Scientist: The target is a HIT domain-containing protein from Acidimicrobiales: MQLDPVCVSCTSPEDDPLTFAVSQFWKVVLHPDQSVPGALLLVSLRHVAKVGELDEREALEFFALYRLIEAALENELGASMVNVSCLRNWAYREDNADPPWLDGRPNPHVHWHVAPRYARPVAIAGDRFVDGQFGEELIWRGERVGRDVQREIIDRLSVHLGLQ

The starting minibinder is: SSILDAIDEMVERMRAEGAPPAAVRRAARRAIFNIMVNRDQVGLSREEARELLRKAIRYTDNPRLRERLRERLRELFGDGAD

Predicted complex (target, then binder):
Amino acid sequence: MQLDPVCVSCTSPEDDPLTFAVSQFWKVVLHPDQSVPGALLLVSLRHVAKVGELDEREALEFFALYRLIEAALENELGASMVNVSCLRNWAYREDNADPPWLDGRPNPHVHWHVAPRYARPVAIAGDRFVDGQFGEELIWRGERVGRDVQREIIDRLSVHLGLQ
Amino acid sequence: SSILDAIDEMVERMRAEGAPPAAVRRAARRAIFNIMVNRDQVGLSREEARELLRKAIRYTDNPRLRERLRERLRELFGDGAD
Repeated sequence: MQLDPVCVSCTSPEDDPLTFAVSQFWKVVLHPDQSVPGALLLVSLRHVAKVGELDEREALEFFALYRLIEAALENELGASMVNVSCLRNWAYREDNADPPWLDGRPNPHVHWHVAPRYARPVAIAGDRFVDGQFGEELIWRGERVGRDVQREIIDRLSVHLGLQ
Repeated sequence: SSILDAIDEMVERMRAEGAPPAAVRRAARRAIFNIMVNRDQVGLSREEARELLRKAIRYTDNPRLRERLRERLRELFGDGAD
């Protein structure tokens, strides 16, 4: 497996609390911004910068994994539908690039944003969430949630990832 | 099944080699998850799926998640499945 030891997407510690599942080619990471509950990333384990450079096994496993993720978001959190995108232009920001630049250059390590959307209110960790702009593009608001809420979401999703 | 037995064999080897208990359980959970992701290609029977879920319960550290997994086992396979 191709790794870059200074790439933050490659150098994820095994005990990272937001990384909650690892397949052969992908890791599943709860997004720190919970503007929609259950927002997460599917991050390539191999250091690869373009979607078109994924090999066949990586691509097929992505969809096998995605179907489980989509079902978990729908069945455990009540998502009405799930959007998936490979938006990596934040890697090109001149300040506060995400991921950070590598060797003075942008580092658009392949990762997929998985964003559940909610047509009806849902209850998560005792809080009511309303997706007030359901029919519109998601605006990421930097919504930080407490560790107990992160754990509740991860636990609910983890049950489904082991079951279908 | 031999694929499920391979998980227990890996665990026994890691323990014999002195791996920390948390690392052993993490490796087992990762192996279980990989079988589940690829289950169409593996062709798990209903009994194998039940046993895979039982292994997930066995190797889960988090008591709350373990309880949820037991609940799920009963939902899918009925009372007494655990």

Colleague: All structures and changes in binding here are predictions, not measurements.

Scientist: Binder Phe33 sits against target Ala21, Val22, Ser23, Leu65 and Leu161. Binder Arg64 forms a salt bridge with target Glu152, while Leu69 and Arg72 touch target Val159 and Leu163, respectively. Does F33Y+R64Y+L69F+R72K damage binding?

Colleague: It does; predicted binding suffers, and the starting design remains the parent. No reliable bound structure emerges. Tyrosine's hydroxyl may suit Phe33's largely nonpolar surroundings poorly, but any of the four mutations could be responsible.

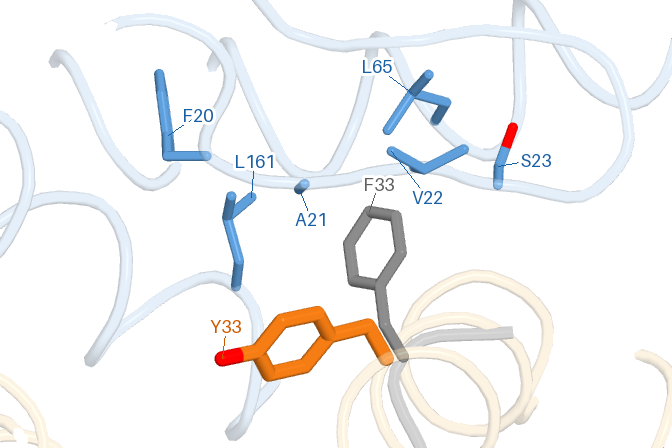
F33Y is laid onto the parent's pose near target Ala21, Val22, Leu65 and Leu161, with the old side chain gray, the new one orange and target residues blue. Throughout, dashed lines are the polar contacts of just the one model drawn; the text follows the consensus of the predictions, so the two can differ.

Scientist: Binder Asn34 touches target Ser23 and hydrogen-bonds to the backbone of target Gln24. How does N34S affect the bound state?

Colleague: The modelled bound state is stabilised, and this design becomes the parent. Ser34 keeps the hydrogen bond without leaning on Ser23, so a smaller polar group may fit more easily. Elsewhere, binder Arg26 gains packing against target Glu14, and binder Arg68 loses a salt bridge.

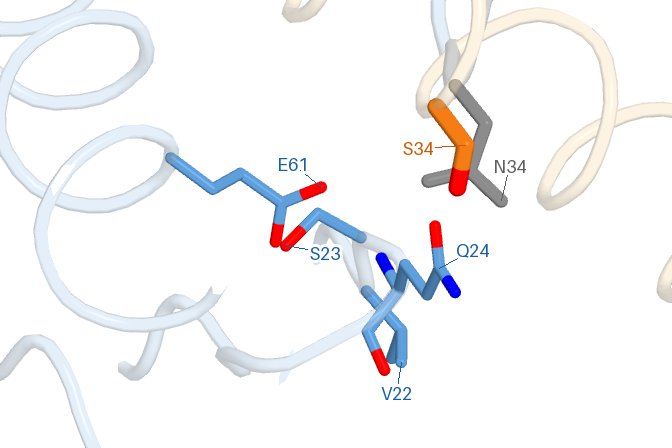
N34S is shown with target Val22, Ser23, Gln24 and Glu61.

Scientist: Binder Arg30 rests on Val22, in a target strand. Does the R30Q design bind more tightly or more loosely than the parent?

Colleague: More loosely, by prediction, so the parent stays. The binder's placement is uncertain, leaving no contacts to explain the loss.

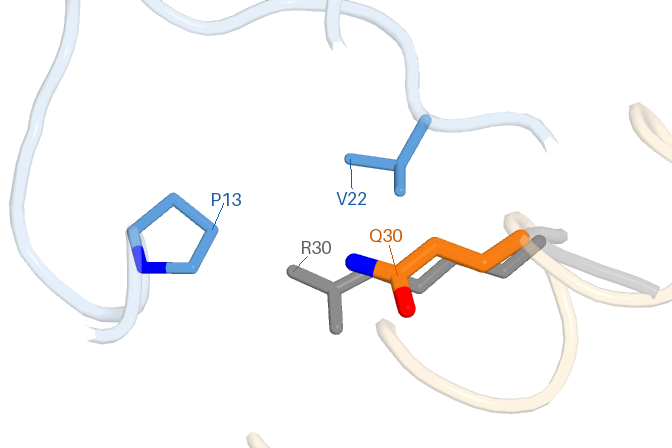
R30Q is shown with target Pro13 and Val22.

Scientist: Binder Asp40 forms a salt bridge with target Arg67. True or false: D40E would boost affinity.

Colleague: False; computed affinity stays level, and the mutation is not kept. Glu40 makes the same bridge, suggesting that either acid can reach the flexible arginine. Binder Arg64 also regains its bridge to target Glu152, without evident benefit.

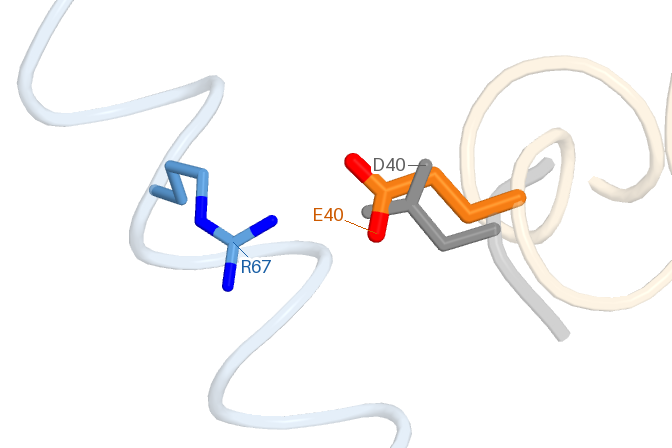
D40E is shown with target Arg67.

Scientist: In the current parent, binder Arg64 has no lasting target contact. Would R64E strengthen the grip?

Colleague: No, predicted binding stays roughly where it was, so Arg64 remains. Glu64 finds no steady partner either. Binder Val37 loses contact with target Glu61, and binder Leu65 with target Val159. Tolerance of a reversed charge suggests that the intermittent Glu152 bridge contributes little.

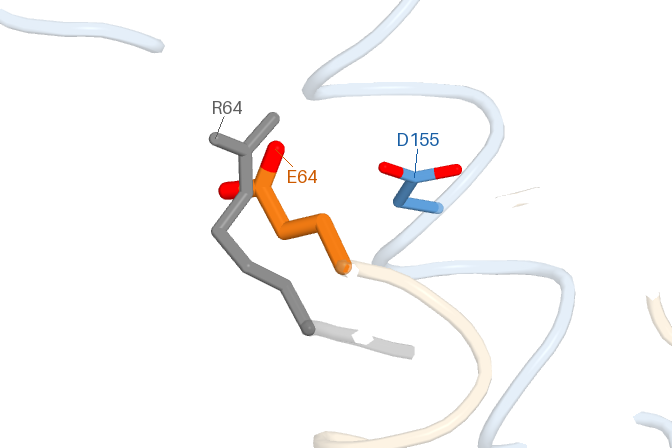
R64E is shown with target Asp155.

Scientist: Binder Arg29 also lacks a consistent partner on the target. Is R29K worth synthesizing for tighter binding?

Colleague: Probably not; modelled binding looks unchanged, and the parent stands. Lys29 makes no persistent contact, so exchanging one positive side chain for another probably changes little that the target encounters.

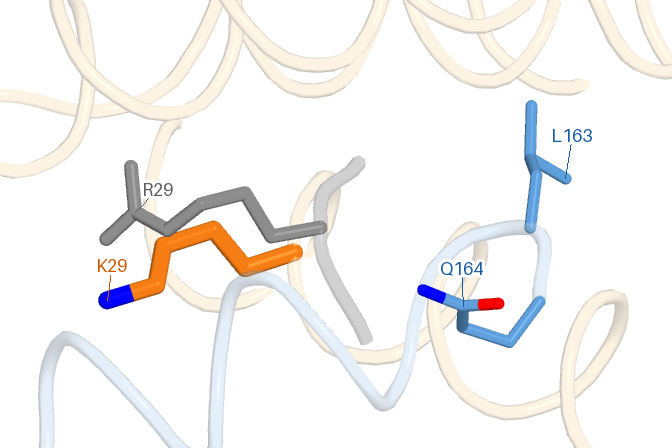
R29K is shown with target Leu163 and Gln164.

Scientist: Binder Arg26 lies against Glu14, in a target loop, and forms a salt bridge with it. Assess whether R26N damages binding.

Colleague: It does; predicted binding suffers badly, and Arg26 stays. There is no dependable pose to inspect, but short, neutral asparagine probably cannot replace arginine's reach or charge. As a lone mutation, this marks position 26 as important.

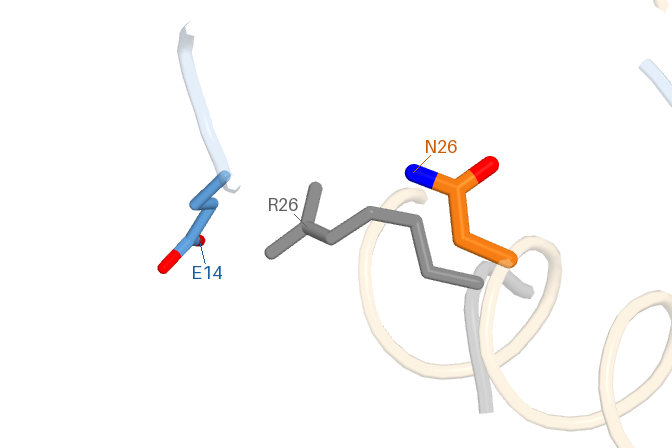
R26N is laid onto the parent's pose beside target Glu14.

Scientist: Binder Val37 nestles against target Glu61, Ala64, Leu65 and Leu68, and Asp40 pairs with target Arg67. The binder's own Leu65 touches target Ser158 and Val159, and its Arg72 also meets Val159. How would you characterise the impact of V37K+D40K+L65Y+R72E?

Colleague: The computed bound state is greatly destabilised, and the design is dropped. Its geometry is unresolved. Lys37 could put charge into a mostly nonpolar patch, Lys40 could repel target Arg67, and Tyr65 could crowd the target helix, though none is tested separately.

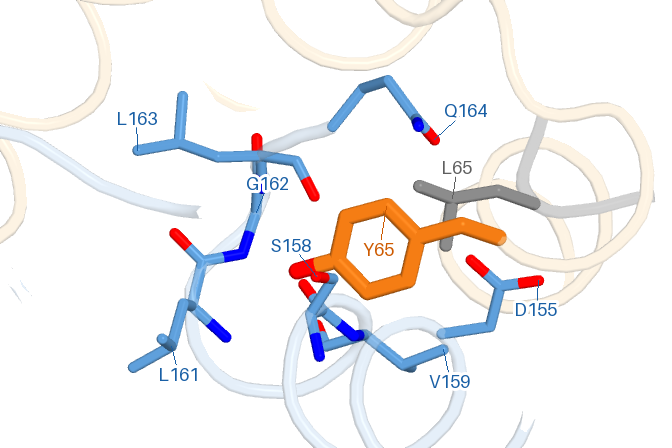
L65Y is laid onto the parent's pose near target Asp155, Ser158 and Val159.

Scientist: Binder Arg26 and Asp40 pair with target Glu14 and Arg67, while binder Arg29 has no regular partner. Binder Arg68 now bridges to target Glu152 and touches target Val159. Does R26D+R29N+D40L+R68V bind more tightly or more loosely?

Colleague: Far more loosely in the prediction, so the parent is retained. No trustworthy pose results. The mutations remove the charges needed for three salt bridges, and Asp26 may repel target Glu14. Losing Arg26 might suffice, given R26N, but the contributions cannot be separated.

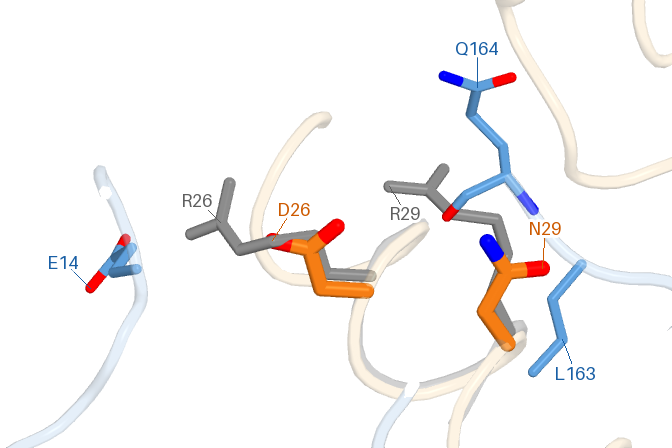
R26D and R29N are laid onto the parent's pose with target Glu14, Leu163 and Gln164.

Scientist: Asn62, in a binder loop, hydrogen-bonds to target Asp155. True or false: N62R would boost affinity.

Colleague: True, predicted affinity goes up, and N62R joins N34S in the parent. Arg62 forms a salt bridge with Asp155 and lies against target Arg151, while binder Leu65 loses contact with target Val159. Pairing with the acid plausibly outweighs repulsion from the neighbouring positive charge.

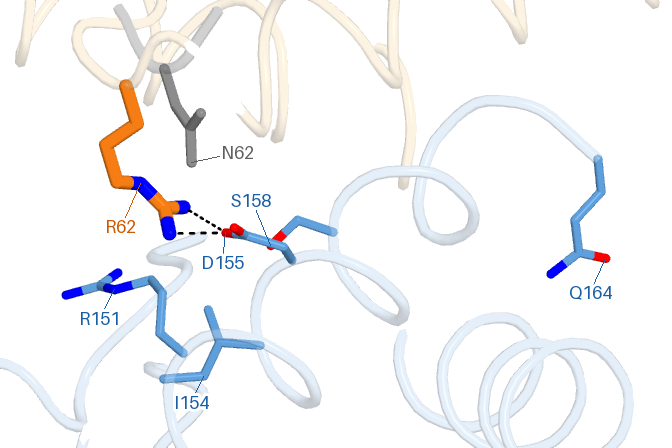
N62R is shown with target Arg151, Ile154, Asp155 and Ser158.

Scientist: Binder Met36 rests on Gly162 and Leu163, near the target's C terminus. Would M36F strengthen the grip?

Colleague: No, binding is expected to stay about the same, and the parent is unchanged. Phe36 only grazes target Leu68 and Leu161, while binder Ser34 recovers its hydrogen bond to target Gln24. The ring seems to be an acceptable nonpolar substitute that adds little.

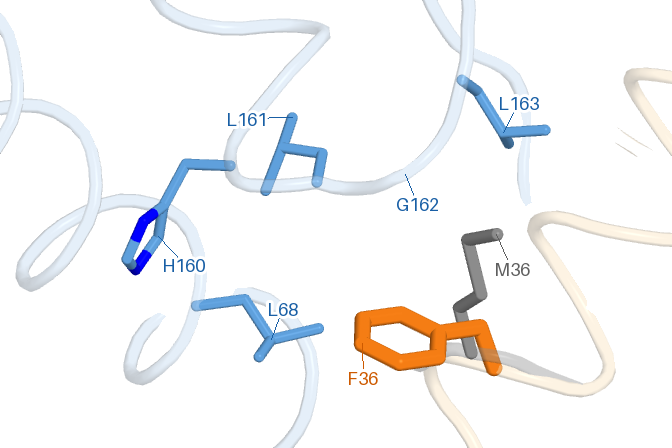
M36F is shown with target Leu68, Leu161, Gly162 and Leu163.

Scientist: Binder Phe33 occupies the patch around target Val22 and Leu161, and Met36 meets target Gly162 and Leu163. Binder Arg62 engages target Arg151 and Asp155, and Arg72 touches target Val159. Is F33Y+M36Q+R62K+R72V worth synthesizing for tighter binding?

Colleague: No, it is predicted to bind far worse and is set aside. Its contacts cannot be assigned reliably. Added polarity at positions 33 and 36 may spoil nonpolar packing. Both designs containing F33Y lose ground, which casts suspicion on it without isolating it.

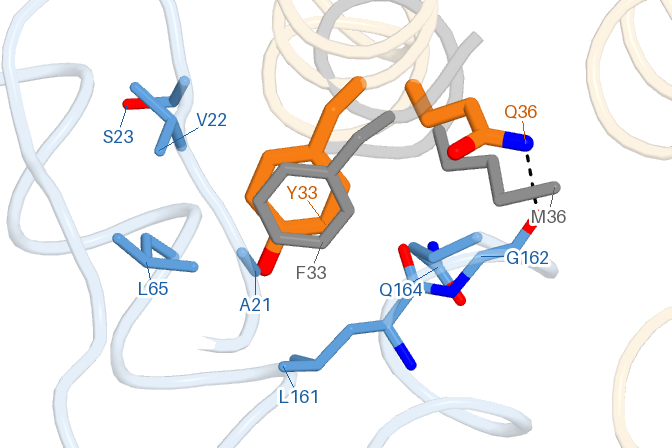
F33Y and M36Q are shown with target Ala21, Val22, Leu65, Leu161 and Gly162.

Scientist: Binder Arg39 hydrogen-bonds to the backbone of target Gly162 and touches target Leu163. Binder Asp40, Arg62 and Arg64 pair with target Arg67, Asp155 and Glu152, respectively. Does R39D+D40E+R62E+R64Q damage binding?

Colleague: It does; computed binding suffers severely, so none of these is kept. Asp39, Glu62 and Gln64 hold no lasting contacts, and Glu40 scarcely reaches Arg67. Binder Arg72 leaves target Val159, although Arg30 gains a hydrogen bond to the backbone of target Glu14. Since D40E and a substitution at 64 are each tolerated alone, the charge reversals at 39 and 62 are likelier causes, with Glu62 perhaps repelled by Asp155.

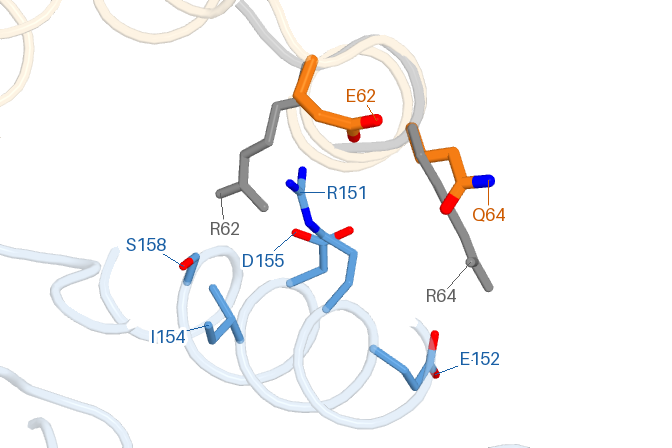
R62E and R64Q are shown with target Arg151, Glu152 and Asp155.

Scientist: Binder Arg30 touches target Val22, binder Met36 and Arg39 both engage target Gly162 and Leu163, and binder Leu69 rests on target Val159. What does R30Q+M36F+R39Q+L69H do to the bound state?

Colleague: The predicted bound state is greatly stabilised, and all four mutations enter the parent. Gln30 lies against target Val22 and Ser23 and hydrogen-bonds to the Ser23 backbone. Gln39 bonds to the backbone of target Gly162 and Gln164 and touches Leu163 and Gln164. Phe36 covers target Gly162 and Leu163, while His69 only brushes Gly162.

Binder Ser34 and Arg72 also gain hydrogen bonds to the target backbone, at Gln24 and Gln164. Binder Arg62 no longer has the charge of target Arg151 close by, though binder Leu65 and Arg68 lose contacts with target Asp155 and Glu152, respectively.

The added backbone bonds may explain the gain, since glutamine can both donate and accept them. No single mutation earns the credit, however. Alone on earlier parents, R30Q is predicted to weaken binding and M36F to change little, so context seems to matter.

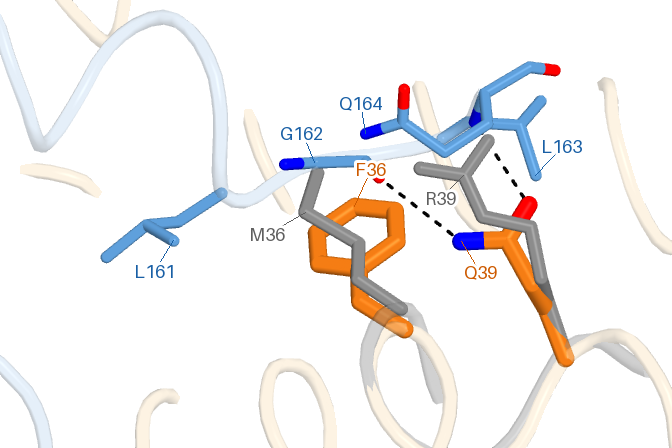
R39Q and M36F are shown with target Leu161, Gly162, Leu163 and Gln164.

Scientist: Binder Tyr59 has no sustained contact with the target. Does Y59F bind more tightly or more loosely than the parent?

Colleague: Neither; it is predicted to bind about as well, and Tyr59 stays. Phe59 does not engage the target either, so the hydroxyl appears unimportant to the interface.

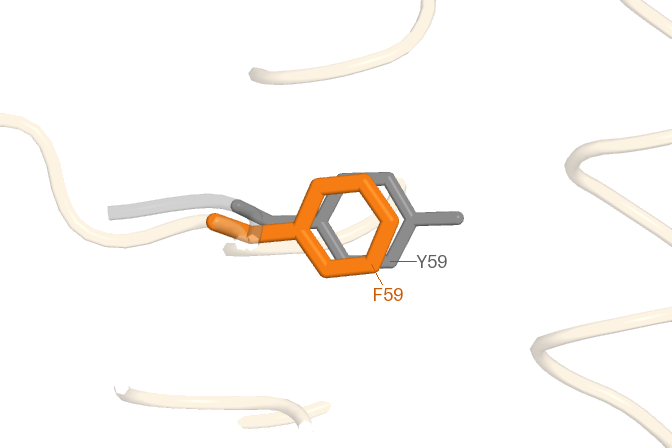
Y59F is shown with no target residue close enough to be drawn.

Scientist: Which design is best overall?

Colleague: The one carrying R30Q+N34S+M36F+R39Q+N62R+L69H. It is predicted to bind far better than the start, with a confidently modelled interface.

Its sequence is: SSILDAIDEMVERMRAEGAPPAAVRRAARQAIFSIFVNQDQVGLSREEARELLRKAIRYTDRPRLRERHRERLRELFGDGAD

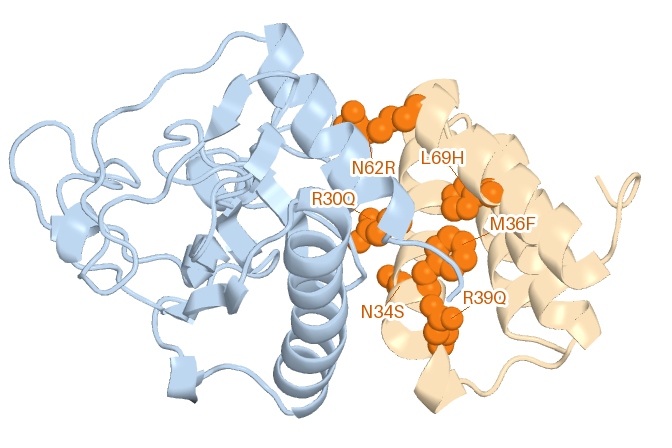
The whole final complex is shown with the target pale blue, the binder pale orange and the side chains that differ from the start as orange spheres.

Scientist: What does this target want from a binder?

Colleague: The predictions favor an interface carried mainly by the binder's second helix. Its nonpolar centre has Phe33 against target Ala21, Val22, Leu65 and Leu161, Val37 against target Ala64 and Leu65, and methionine or phenylalanine at 36. Around it, they favor neutral polar groups that bond to the target backbone: a small serine at 34, and glutamines at 30 and 39, which are supported only in combination with Phe36 and His69.

They also favor a long, positive Arg26 beside target Glu14, either acid at binder position 40 facing target Arg67, and arginine at binder position 62. That arginine first pairs with target Asp155 but finally rests on target Phe20, so its value may not depend on one bridge. From the binder's fourth helix, Leu65, Arg68 and Arg72 add contacts with target Ser158, Val159 and the C-terminal residues.

Binder positions 29, 59 and 64 tolerate the single mutations tried. The clearest thing to avoid is replacing Arg26 with a short, neutral residue. Less certainly, because the evidence comes from combined mutations, the predictions disfavor a hydroxyl at binder position 33, positive charge at 37 or 40, and acids at 39 or 62.